# Editing a minibinder against an Agaricomycetes SWIM-type domain-containing protein

Target sequence: MTDDFLQKLRHIFPDTLIIAALDLVDRERVIKLQSSWGRTFFEVLGSTGSYTVHPLLPSATPVYCNCPSFTVSVLLSEDLLMCKHVLAVHVAQRLERCSERKIALEDLPSVVARQSNIFLAA

Starting binder: NSKEIRREIIFIVKRFQALQQALLEYLLEQLKDKSPEEQEKLAKEFDERKDALIAAFIEQPRKIRRQ

Predicted complex (target, then binder):
């Protein structure tokens, strides 16, 4: 199963992107946030901070990440189908390697504040 | 040209960030003096509004590219 999954990824994504996503998963950088009100989303820990991955959007592009690569390389230039953070979320979920964290209503303001950040390389 | 594209992308990114900040500030105000059940309903509604805002933003860089 895992080998078959990885071979399928290699038909779609560059090896460098797969390696970067696997590194994030192996280092347990993918956090699954499960809210008490039913929503699930993800935070991926980078070197300088965290990025939020929003799944299941009502869009032809059903996943969003607030990292610079998503805006520039996925949305604007279309050089990538997804950023390494989005790929890491998919891989971590398939391998059951997410760090899980529950979010209560008292956490809501801080979580939304982090989601509202946008990172763009100047 | 590429300078105009860069200026447009910076503008739509800054507008998107301002809209997200406005939504956050509205959420924080709406949560005041609410019961836990009311706060839960608000959280669900705001997740839906956040999703819609993100979905609308996603299409804007693509529109610039197609010009």

All structures and outcomes here come from computational predictions, not measurements.

## Design 1: Asp47 to Ser, Ala55 to Lys, Arg62 to Phe

This mutant is predicted to bind less tightly than the starting binder, our initial template. Ser47 preserves the contacts with target Trp37 and Arg39, and Lys55 adds a hydrogen bond to the backbone of target Pro58. Phe62 trades a hydrogen bond to target Thr61 for packing against Leu75 and Leu76. That trade may be costly, but simultaneous edits prevent assigning blame.

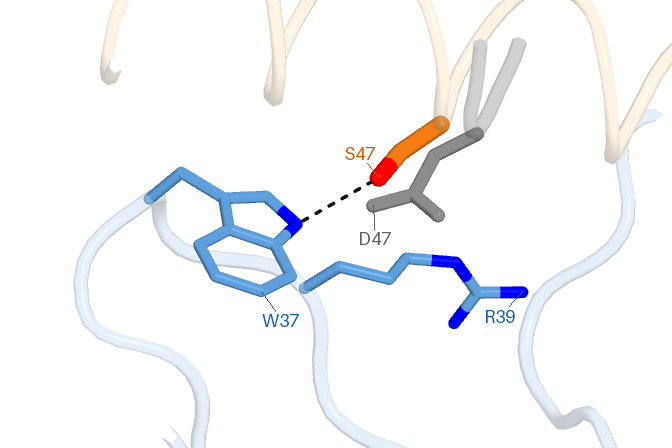
Asp47 to Ser beside target Trp37 and Arg39, with the old side chain gray, the new one orange and target residues blue. The close-ups each come from a single predicted structure, whose polar contacts are dashed; the discussion ignores those that don't recur across predictions.

## Design 2: Leu27 to Ile, Glu40 to Asp, Arg62 to Gln

With these edits, the complex is expected to be less stable. Asp40 still meets target Trp37, but Ile27 largely withdraws from target Leu108 and Val112, and Gln62 loses the bond to target Thr61. Even modest changes in shape or length can cost contacts.

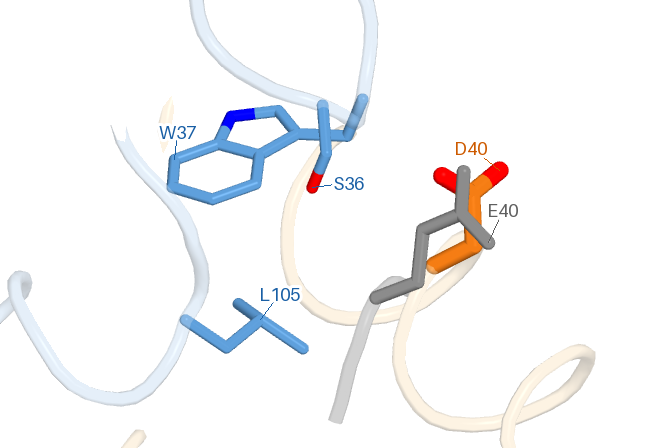
Glu40 to Asp near target Ser36, Trp37 and Leu105.

## Design 3: Lys44 to Pro, Glu48 to Gln

The predicted effect is neutral, so the template stays. Pro44 still touches target Trp37, and Glu48 has little contact to lose. Proline usually strains a helix, yet appears tolerated here.

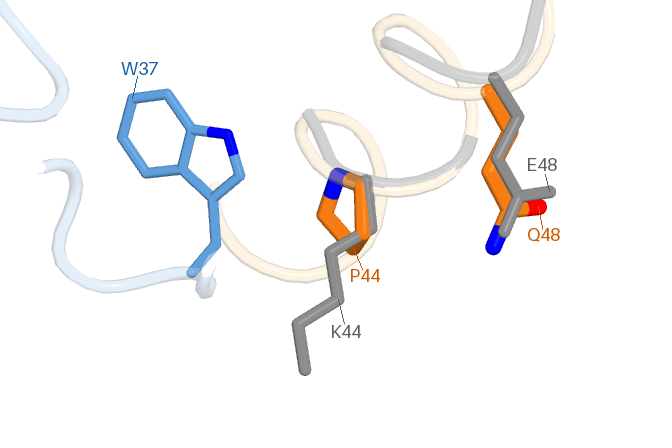
Lys44 to Pro and Glu48 to Gln, with target Trp37.

## Design 4: Val13 to Tyr, Ala43 to Asn

The prediction flags a large affinity loss. Tyr13 leaves target Ile118 and reaches Thr71 and Leu75, while Asn43 puts a polar group against target Leu108. Binder Asp47 and Lys50 lose their hydrogen bonds to target Trp37 and Ser116, suggesting that the larger side chains disturb the fit.

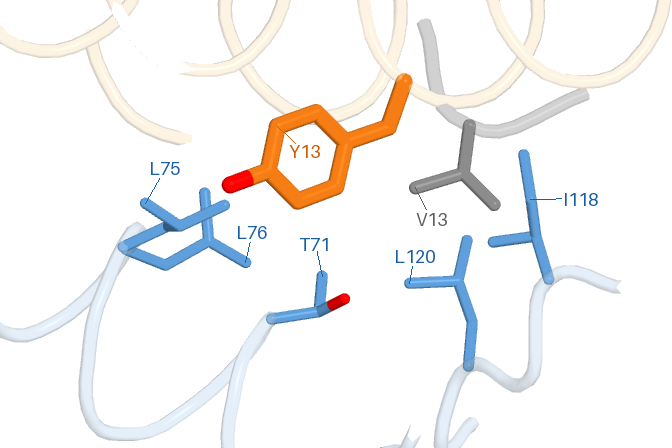
Val13 to Tyr among target Thr71, Leu75, Leu76, Ile118 and Leu120.

## Design 5: Pro61 to Ile

Pro61 to Ile probably makes a better binder, as modelled, and enters the template. Ile61 keeps the contacts with target Leu75 and Leu76 and adds Thr71. Fuller hydrophobic packing may explain the gain, along with restoring the backbone hydrogen-bond donor that proline lacks.

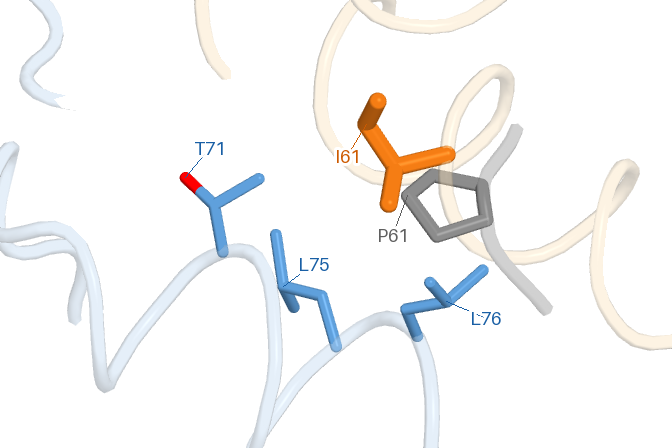
Pro61 to Ile beside target Thr71, Leu75 and Leu76.

## Design 6: Leu28 to Ile

The Leu28 to Ile mutant is expected to bind much as the template does, and is set aside. Ile28 sits more firmly against target Pro109, but gains in packing come with lost polar contacts elsewhere, perhaps cancelling out.

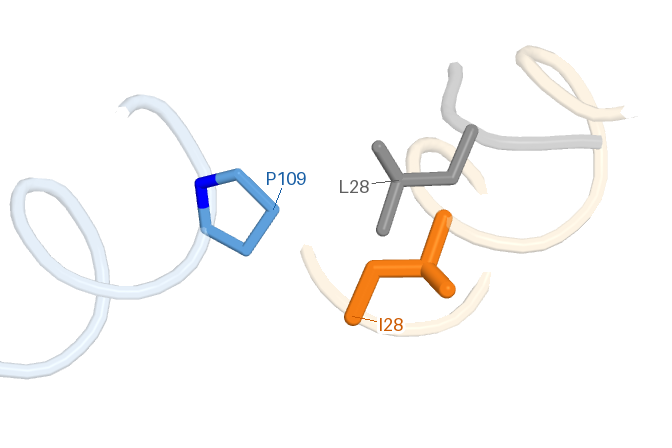
Leu28 to Ile next to target Pro109.

## Design 7: Leu24 to Met, Asp47 to Pro

If the binder takes both edits, the modelled complex becomes far less stable. Met24 loses contact with target Pro109. Pro47 gives up the hydrogen bond to target Trp37 and the salt bridge to Arg39, and may also distort the binder's second helix.

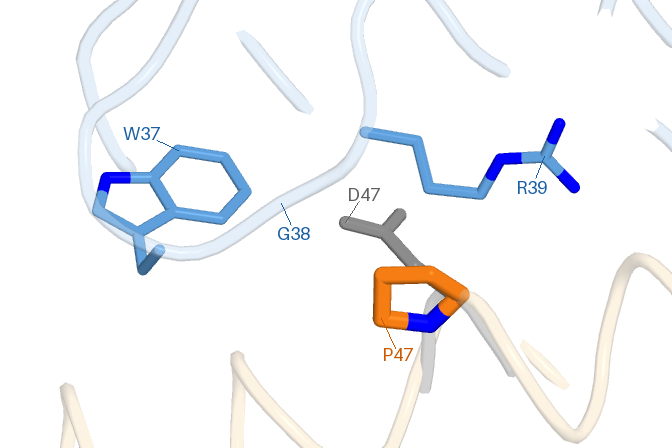
Asp47 to Pro beside target Trp37, Gly38 and Arg39.

## Design 8: Phe46 to Val, Ala55 to Ile

This pair is computed to favor binding, and both edits join the template. Ile55 rests against target Pro58 and Ser59, which alanine only grazes, while Val46 retreats from target Val112. Better coverage of the target loop is a plausible cause, though neither edit is tested alone.

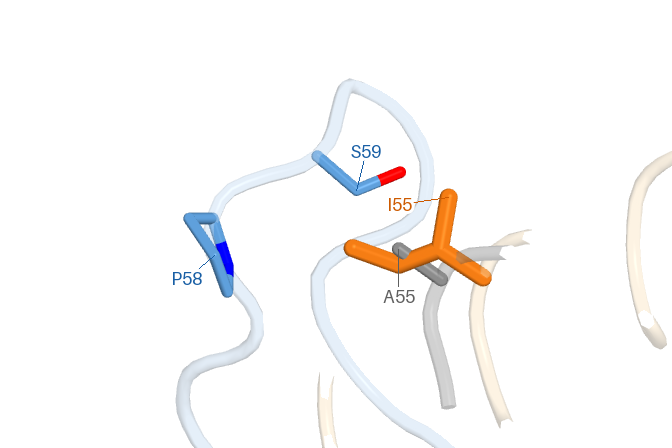
Ala55 to Ile against target Pro58 and Ser59.

## Design 9: Gln20 to His

Gln20 to His registers as making little difference to predicted affinity. Histidine trades a hydrogen bond to the backbone of target Ser116 for added packing against Val112 and Gln115. The exchange appears even, and glutamine stays.

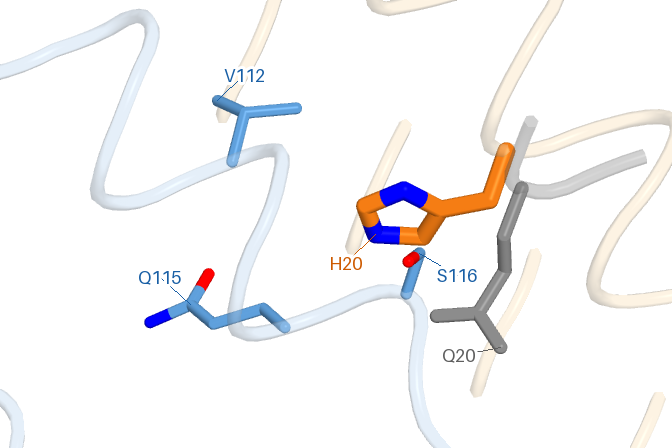
Gln20 to His near target Val112, Gln115 and Ser116.

## Design 10: Gln20 to His, Gln21 to Lys

The prediction marks this pair as probably neutral, and neither edit is kept. His20 repeats its trade at target Ser116, while binder position 21 makes no lasting contact with either side chain.

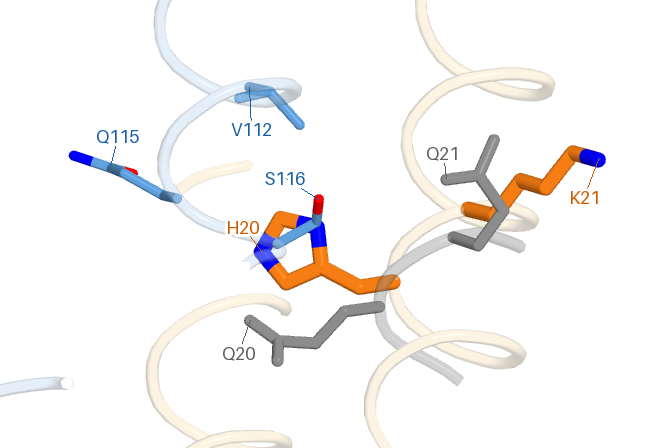
Gln20 to His and Gln21 to Lys, with target Val112, Gln115 and Ser116.

## Design 11: Phe16 to Asn, Gln21 to Lys, Leu31 to Gln

This mutant is predicted to bind more tightly and becomes the template. Asn16 still meets target Ile118, Lys21 brushes target Ser116 and Asn117, and Gln31 eases off target Pro109 as binder Leu24 and Leu27 settle against it. These shifts do not clearly explain the gain.

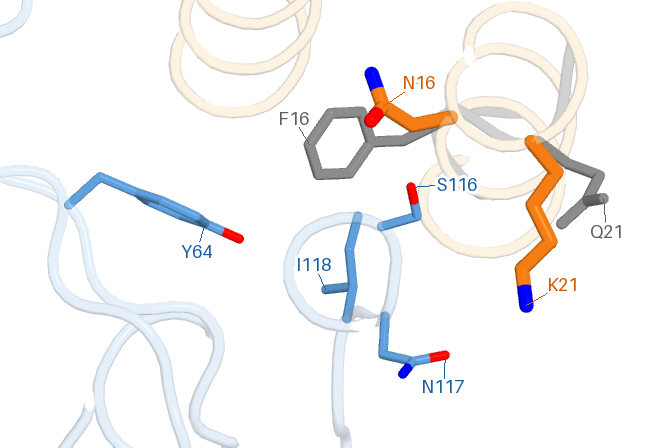
Phe16 to Asn and Gln21 to Lys, with target Tyr64, Ser116, Asn117 and Ile118.

## Design 12: Ile54 to Tyr, Ile61 to Val

With this pair in place, the complex is expected to lose stability. Tyr54 retains its packing partners and adds a hydrogen bond to target His54, but the shorter Val61 no longer reaches target Thr71. Proline also misses that contact, which suggests that reach matters at binder position 61.

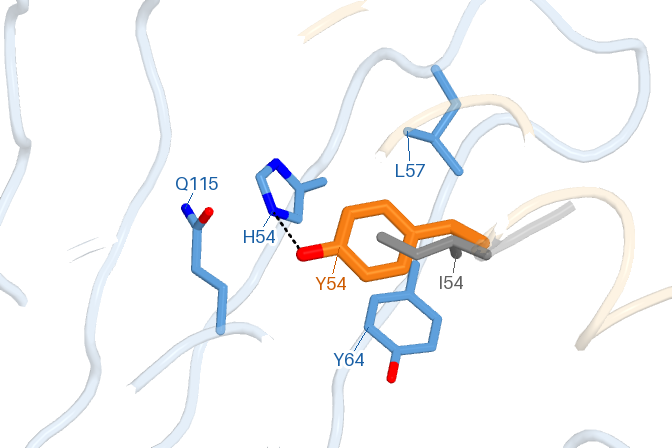
Ile54 to Tyr among target His54, Leu57, Tyr64 and Gln115.

## Design 13: Ile9 to Ala, Gln17 to Glu, Lys50 to Gln

The computed effect on binding is unfavorable. Ala9 loses target Leu120, Glu17 loses target Asn117 and Ile118, and Gln50 bonds to target Gln115 instead of Ser116. All three reduce contact with the target's C-terminal stretch, a likely source of the loss.

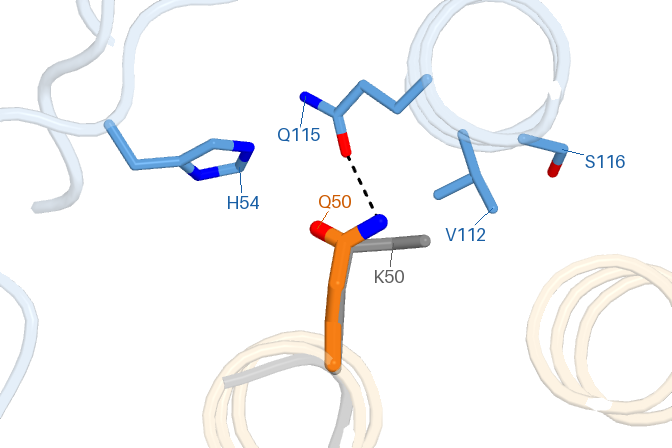
Lys50 to Gln near target His54, Val112, Gln115 and Ser116.

## Design 14: Ile5 to Glu, Arg65 to Trp

These edits signal a predicted drop in affinity. Glu5 gives up only a glancing contact with target Leu76. Trp65 lies against target Leu76 and Ser77 but forfeits arginine's salt bridge to Glu78 and hydrogen bond to the Ser77 backbone, probably the greater cost.

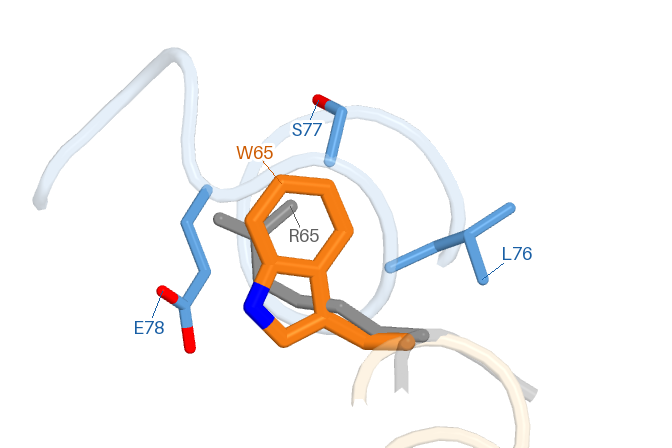
Arg65 to Trp beside target Leu76, Ser77 and Glu78.

## Design 15: Glu40 to Ile

Glu40 to Ile is modelled as a probably neutral change and is not kept. Isoleucine holds on to target Leu105 but leaves Trp37, so that particular contact seems dispensable.

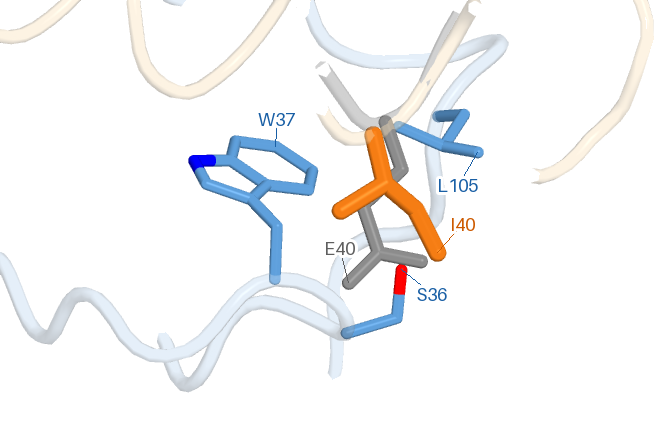
Glu40 to Ile near target Ser36, Trp37 and Leu105.

## Design 16: Val13 to Leu, Gln39 to Lys, Arg65 to Phe

This mutant is expected to bind more weakly than the template. Leu13 loses target Leu120, and Lys39 remains peripheral. Phe65, like tryptophan, replaces the polar links to target Ser77 and Glu78 with packing, again suggesting that an aromatic ring is a poor substitute.

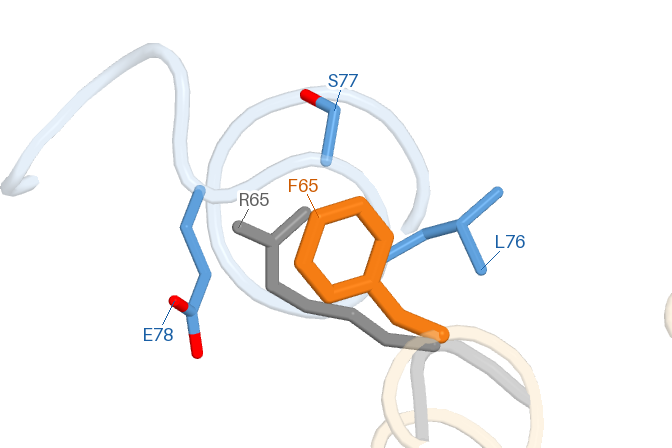
Arg65 to Phe beside target Leu76, Ser77 and Glu78.

## Design 17: Leu24 to Phe, Glu40 to Met, Ile55 to Ser

Given these edits, the predicted complex is less stable. Phe24 keeps leucine's partners, and Met40 shifts from target Leu105 toward Ser36. The small, polar Ser55 only skims target Pro58 and Ser59, plausibly undoing the gain of design 8.

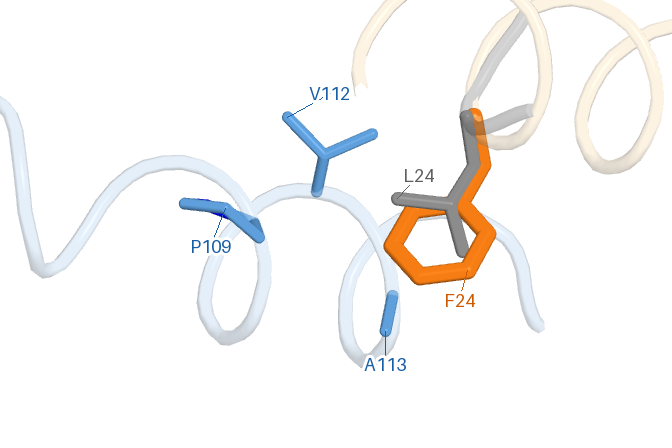
Leu24 to Phe against target Pro109, Val112 and Ala113.

## Design 18: Lys50 to Ser, Ile58 to Arg

The pair is unfavorable for predicted binding. Ser50 bonds to target Gln115 but loses Val112 and Ser116. Arg58 adds hydrogen bonds to the backbone of target Thr61 and Val63, yet brings a charge near Tyr64 and Leu75. Either the lost reach or that charge could be responsible.

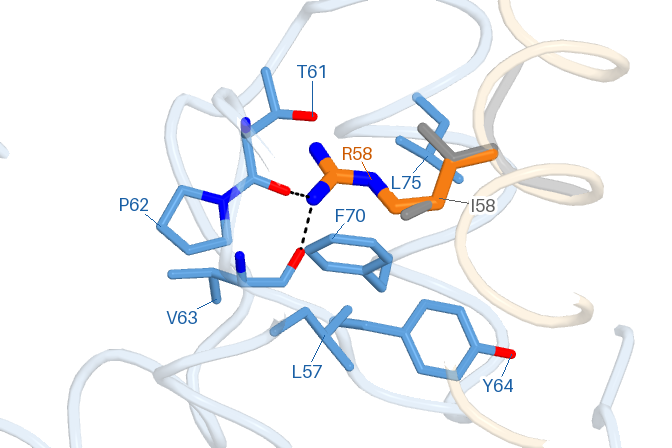
Ile58 to Arg among target Thr61, Val63, Tyr64 and Leu75.

## The final design and what the target wants

Design 11 is the best overall, with a confidently modelled interface and predicted binding far better than the starting binder's. It carries Phe16 to Asn, Gln21 to Lys, Leu31 to Gln, Phe46 to Val, Ala55 to Ile and Pro61 to Ile.

Final binder: NSKEIRREIIFIVKRNQALQKALLEYLLEQQKDKSPEEQEKLAKEVDERKDALIIAFIEQIRKIRRQ

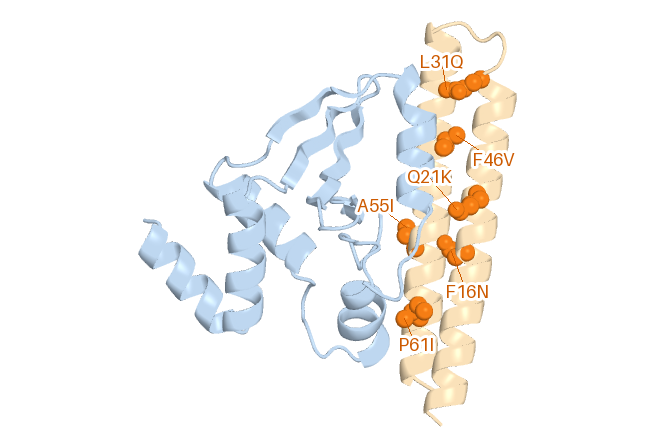
The final complex, with the target pale blue, the binder pale orange and side chains that differ from the start as orange spheres.

The predictions favor branched hydrophobic side chains along the binder's second helix: Ile61 against target Thr71, Leu75 and Leu76, Ile55 against target Pro58 and Ser59, and Ile54 and Ile58 around target Tyr64. Of these, only Ile61 is supported by an isolated edit. On the first helix, binder Ile9 and Val13 cover target Leu120, while Leu24 and Leu27 cover target Pro109 and Val112.

The favored designs also keep specific polar partners: binder Gln17 for the backbone of target Ile118, acidic Asp47 and Asp51 for target Trp37 and Arg39, and long, basic Lys50, Arg62 and Arg65 for target Ser116, Thr61 and Glu78, respectively.

Binder positions 20, 28, 40, 44 and 48 tolerate some change. Judging from combined edits, the predictions favor avoiding extra bulk at 13, proline at 47, shorter side chains at 50 or 61, polar ones at 55 and aromatic rings at 65.